Changing a minibinder against a DUF3168 domain-containing protein

The starting design was a 63-residue, three-helix minibinder set against a loop and several strands of its target, a DUF3168 domain-containing protein. All structures were computed, and whether a change helped or hurt binding was a prediction that no experiment checked.

Target sequence: MNASQIIYDKLAQFVDGKCYPLFIPKNTPNKPPYIVYQIISTEPDNSLYGITGHEWTNVQIDVYCQDYDDCLALSYQVVNELDRIKPSIYHGMQYVYDKESGLFRAIIEYGFWQTLSMN

Starting binder sequence: QSLAEYLAGFSAEDIRDNMRRFVRSGSPVSPMNLRIVRRVLERHHPDAAEPIMAFYRRLRAAQ

Structure prediction before any mutation:
């Protein structure tokens, strides 16, 4: 299971499936709340003898809500769920009012360790 | 489904609008994901690929 699928599988439950990798589809009704995420980077764990099959993934998760209190509550649900991935690091969160969308937005930065599927 | 497969279903206009959203929100598309977006555009929307990438670069430069 890749990192993008792990994020979707954990977070889609909070937003009735409105959890999108990178871009939001135009023909999908996108009433808040919804989540948009992007995998920022992956850092492979390498040895002198090649790859170990493990990597560190950094992700940005944007939570969009109509009001501030819902955005705060949902953002903590997201962090709590991601914290179940071990090992992991919660890097931080920023709250903004996004004038372009007219929504409150939480910007969450998270990192986690993952073992790649090897054949 | 890979990100490239997901994005292959987007029209060129949808990709352009999403790229504008990223710039105006203050959250740039990561370099890794930008390479994927360019590849999808070149494969599925070849006439629009350079115009859209140039559009994104102009919006970034105006920030």
């Amino acid at each position: 299971m890749n990192a993008s699928q792990i994020i979707y599988d954990k977070l889609a439950q909070f937003v009735d499936g409105k959890c999108y990798p990178l871009f939001i589809p135009k023909n999908t009704p996108n009433k808040p709340p919804y989540i948009v995420y992007q995998i920022i980077s992956t850092e492979p764990d390498n040895s002198l003898y090649g790859i170990t099959g493990h990597e560190w993934t950094n992700v940005q998760i944007d939570v969009y809500c109509q009001d501030y209190d819902d955005c705060l509550a949902l953002s903590y649900q997201v962090v709590n769920e991601l914290d179940r991935i071990k090992p992991s690091i919660y890097h931080g969160m920023q709250y903004v009012y996004d004038k372009e969308s007219g929504l409150f937005r939480a910007i969450i930065e998270y990192g986690f360790w993952q073992t790649l599927s090897m054949n | 489904q890979s990100l490239a497969e997901y994005l292959a279903g987007f029209s060129a206009e949808d990709i352009r609008d999403n790229m504008r959203r990223f710039v105006r929100s203050g959250s740039p598309v990561s370099p890794m994901n930008l390479r994927i977006v360019r590849r999808v555009l070149e494969r599925h929307h070849p006439d629009a690929a350079e115009p859209i990438m140039a559009f994104y670069r102009r919006l970034r430069a105006a920030q």

Binder side chains from all three helices gathered around Phe23, in the target loop running from Leu22 to Lys26. The binder's own loop between helices 2 and 3 lay against the target's strands, hydrogen bonding to Gln38, Gln60 and Arg105. Each mutant was compared with the template, the best design up to that point.

The first mutant, N18L, was predicted to destabilize the complex greatly. In helix 2, binder Asn18 had rested against target Phe23 and hydrogen bonded to the backbone of Ile24. Leucine cannot make that bond, which may explain the loss, but the mutant could not be placed reliably on the target, so its contacts were unknown.

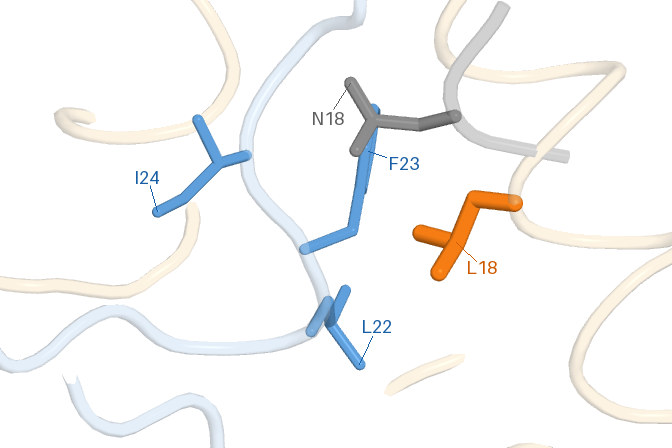
N18L beside target Leu22, Phe23 and Ile24, with the old side chain gray, the new one orange and the target's residues blue. Here and below, any dashes link polar atoms that lie close in one sampled model; the text goes by what most predictions agree on, which may be fewer bonds.

L7N was predicted to make the complex much less stable. Asn7, in binder helix 1, touched target Phe23 as leucine had, but a polar amide is probably a poor partner for that ring. Contacts with target Leu22, Tyr64 and Gln38 were also lost elsewhere.

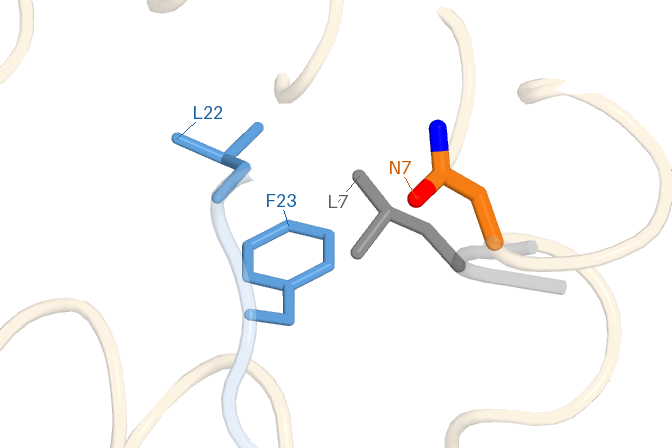
L7N beside target Leu22 and Phe23.

V29I was predicted to stabilize the complex. Val29, in the binder loop, had only grazed target Leu22 and Gln38, whereas isoleucine, one carbon larger, reached Phe23. Fuller hydrophobic packing probably outweighed the contacts that binder Arg21 lost with target Ile24 and Tyr64. This mutant became the template.

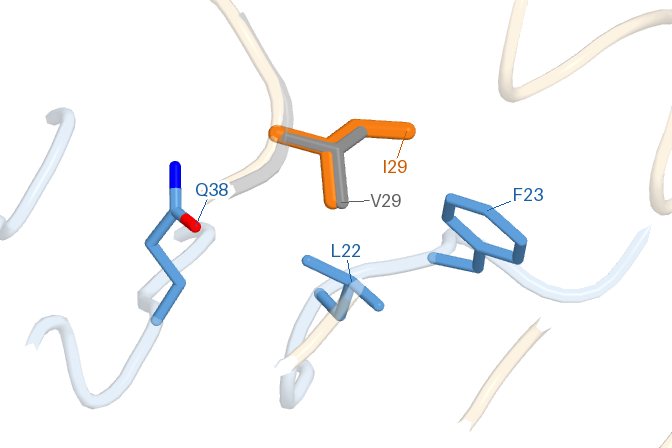
V29I beside target Leu22, Phe23 and Gln38.

With Y6L, the prediction was a large destabilization. Binder Tyr6, in helix 1, had lain against target Pro21 and hydrogen bonded to the backbone of Phe23. Leucine lost the bond and scarcely reached Pro21, so either the ring or its hydroxyl could have mattered.

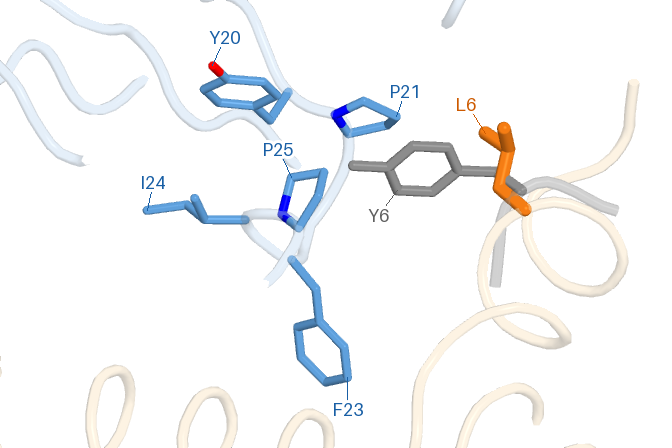
Y6L beside target Pro21, Phe23 and Pro25.

Y6F left predicted stability about the same, and the template kept its tyrosine. Phenylalanine also lacked the hydrogen bond, but its ring lay against target Tyr20, Pro21 and Pro25. Together, these mutants suggested that the aromatic ring mattered more than the hydroxyl, as aromatic faces stack well on proline.

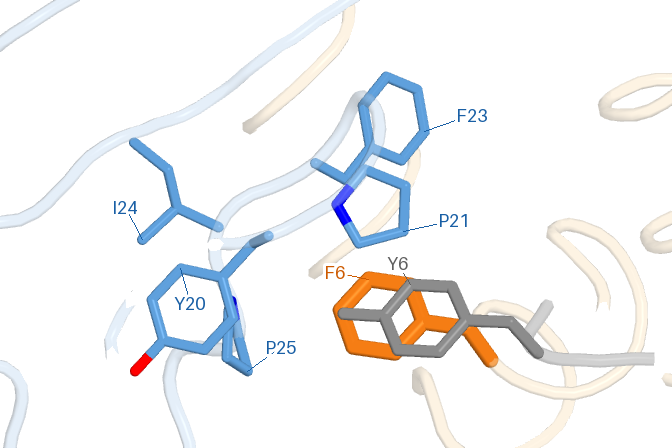
Y6F beside target Tyr20, Pro21 and Pro25.

L7V was predicted to destabilize the complex. Valine kept leucine's contact with target Phe23, but binder Ile29 lost its own. The shorter side chain may have let the cluster around the ring shift, suggesting that hydrophobicity alone was not enough.

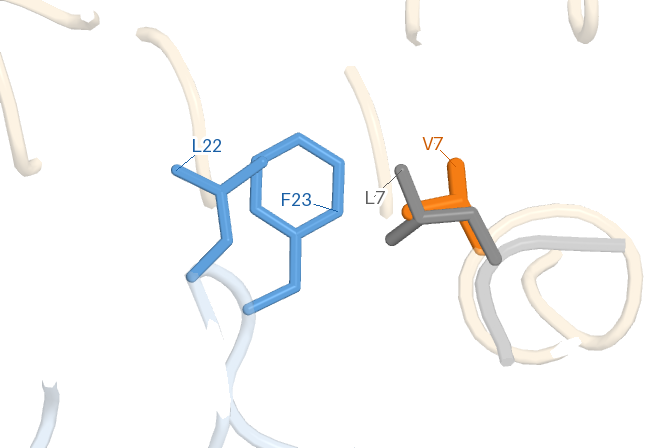
L7V beside target Leu22 and Phe23.

For V37M, a strong destabilization was predicted. Methionine touched target Phe23 from binder helix 3, as valine had, while binder Met19 lost contact with that ring. The longer side chain probably crowded its neighbours.

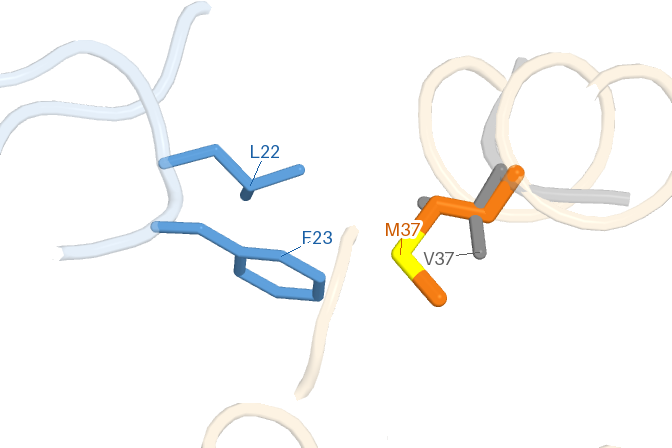
V37M beside target Leu22 and Phe23.

E13Q made little difference to predicted stability and was not kept. Binder Glu13, in helix 2, had formed a salt bridge with target Lys26 in the starting design, but only brushed it in the current template. Glutamine made no lasting contact, so the charge apparently contributed little.

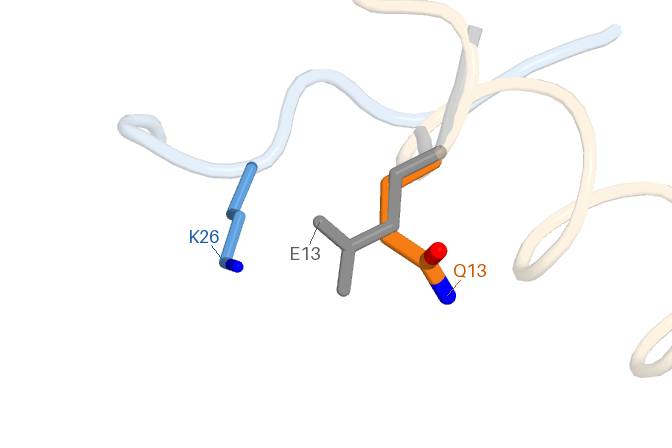
E13Q with target Lys26.

L7Y was predicted to destabilize the complex severely. Tyrosine reached target Leu22 as well as Phe23, but binder Phe22 and Ile29 came away from Phe23, and binder Leu3 left target Leu22. The bulky ring seemed to gain its contact at its neighbours' expense.

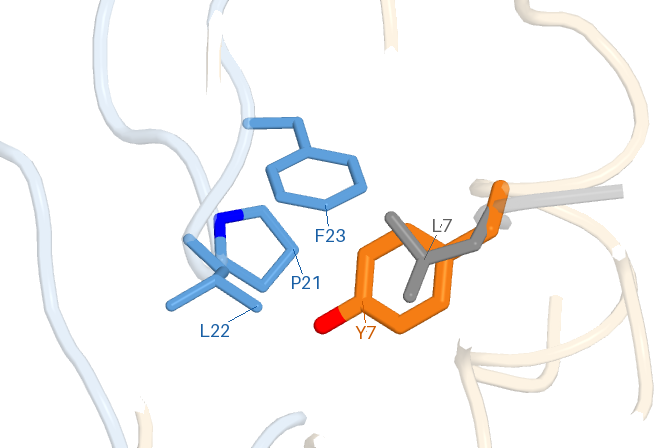
L7Y beside target Pro21, Leu22 and Phe23.

L3F brought a large predicted loss of stability. Near the start of binder helix 1, phenylalanine sat against target Pro21 and Leu22 just as leucine had. The ring may have fitted less well, but the contacts did not explain the result.

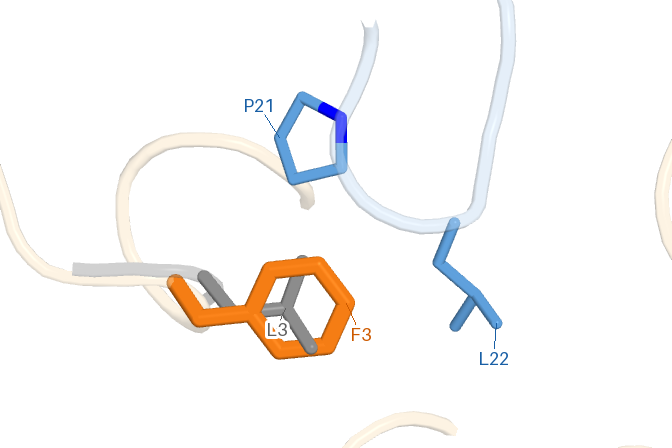
L3F beside target Pro21 and Leu22.

In the L7Q mutant, the complex was predicted to be far less stable. Glutamine still met target Phe23, while binder Ile29 shifted from that ring to target Leu22. With polar, smaller and larger replacements all faring worse, position 7 appeared to need both the shape and the hydrophobicity of leucine.

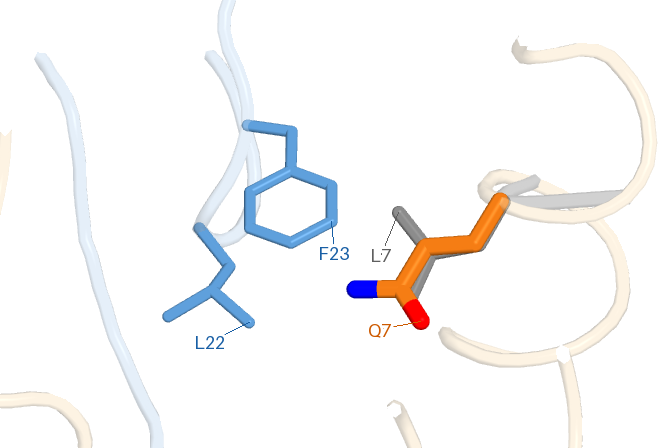
L7Q beside target Leu22 and Phe23.

S30A was predicted to stabilize the complex. Like serine, alanine in this binder loop position hydrogen bonded to target Gln38 through its backbone and rested on Ile40. Binder Met32 now reached Ile40 too. The bond did not need the hydroxyl, and a plain methyl group probably suited the nonpolar isoleucine better. The new template carried V29I+S30A.

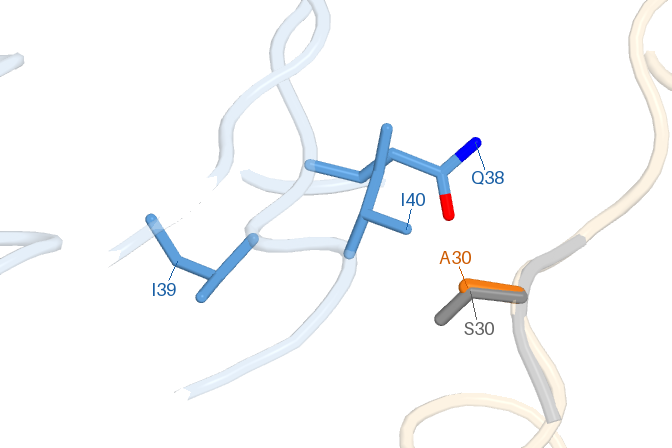
S30A beside target Gln38, Ile39 and Ile40.

For F22R, the prediction was a more stable complex. Binder Phe22, in helix 2, had lain against target Leu22 and Phe23. Arginine kept that packing and added a hydrogen bond to the backbone of target Leu22, probably helping because it pairs a long hydrocarbon stem with a polar tip. Binder Asp14 also gained a salt bridge with target Lys26, and binder Ile29 reached target Leu22. The change joined the template.

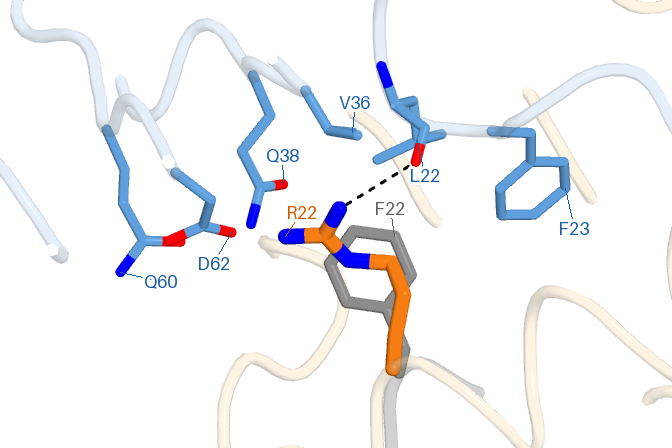
F22R beside target Leu22, Phe23 and Gln38.

Predicted stability hardly moved with R21K, which was not carried forward. In binder helix 2, Arg21 had leaned on target Ile24, while lysine lay against target Glu100 instead. The long, positive side chains seemed to trade one modest contact for another.

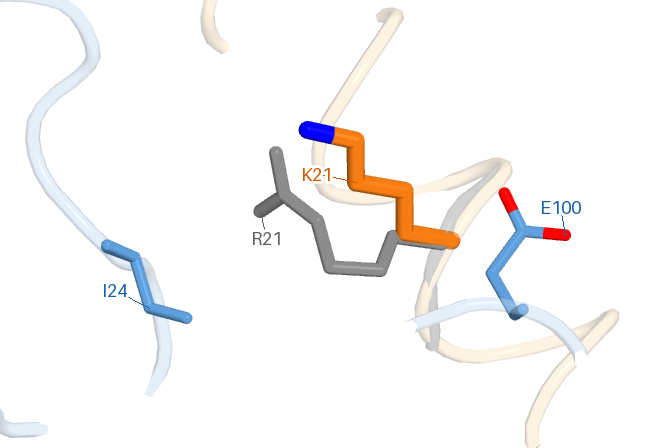
R21K with target Ile24 and Glu100.

I29F was predicted to destabilize the complex sharply. Phenylalanine kept isoleucine's contacts with target Leu22 and Phe23, but binder Met19, Arg22 and Val37 all lost Phe23. The space that had accommodated the step from valine to isoleucine was probably too small for a ring.

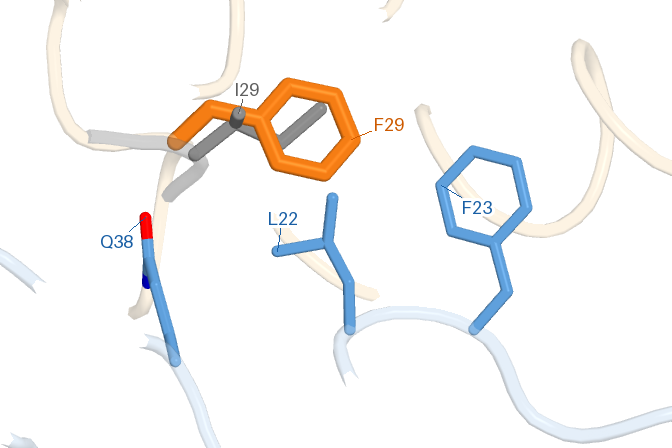
I29F beside target Leu22, Phe23 and Gln38.

Q1E was predicted to be roughly neutral for the complex and was set aside. Gln1, at the binder's N-terminus, had only just reached target Gln5, and glutamate made no consistent contact. The position was probably too peripheral to matter.

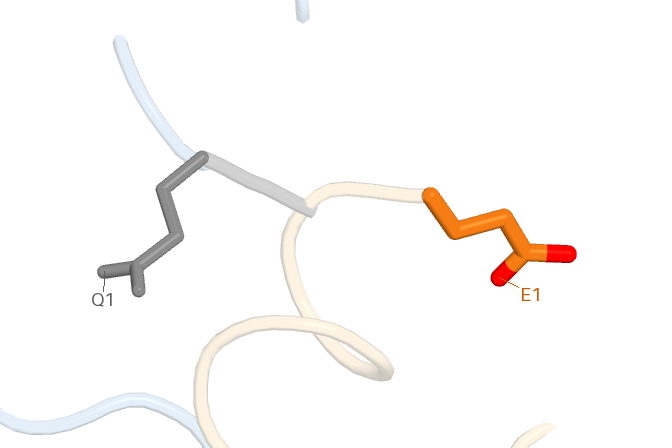
Q1E, with the old binder laid onto the new pose and no target residue close enough to be drawn.

E13Y left predicted stability essentially unchanged, so the template stayed as it was. Tyrosine gave up glutamate's faint contact with target Lys26 and found no stable partner. Binder Arg20 gained a salt bridge with target Glu100, without evident benefit. As with glutamine, position 13 seemed to contribute little.

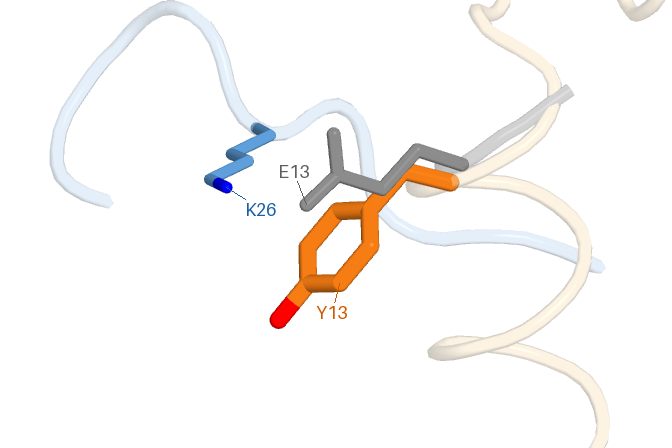
E13Y with target Lys26.

The best design overall was V29I+S30A+F22R. It was predicted to form a far more stable complex than the starting design, and its interface was modelled with confidence.

Final binder sequence: QSLAEYLAGFSAEDIRDNMRRRVRSGSPIAPMNLRIVRRVLERHHPDAAEPIMAFYRRLRAAQ

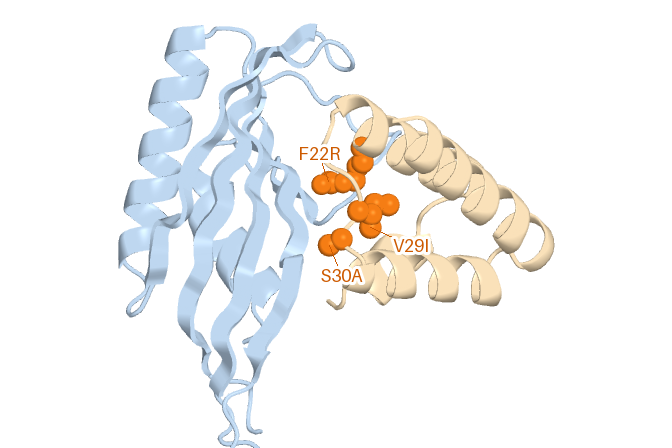
The final complex, with the target pale blue, the binder pale orange and the side chains that differ from the start shown as orange spheres.

The predictions favored a binder that enclosed target Phe23 with closely fitted side chains. On the binder, that meant leucine at 7, isoleucine at 29 and valine at 37, with arginine at 22 both packing and bonding to the target backbone. Beside target Pro21, they favored leucine at binder position 3 and an aromatic ring at 6. Asparagine at binder position 18, which bonded to the backbone of target Ile24, was worth keeping, and alanine at 30 suited target Ile40. Binder Phe10, Ile15 and Met19 also lined Phe23, while binder Ser25, Ser27 and Asn33 hydrogen bonded to the target's strands, but these were never varied. Binder positions 1, 13 and 21 tolerated the changes tried.

The predictions argued against extra bulk at binder positions 3, 7 and 37, a ring at 29, a smaller or polar side chain at 7, and leucine at 6 or 18. Around target Phe23, they favored side chains that filled the available space while leaving their neighbours in contact with the ring.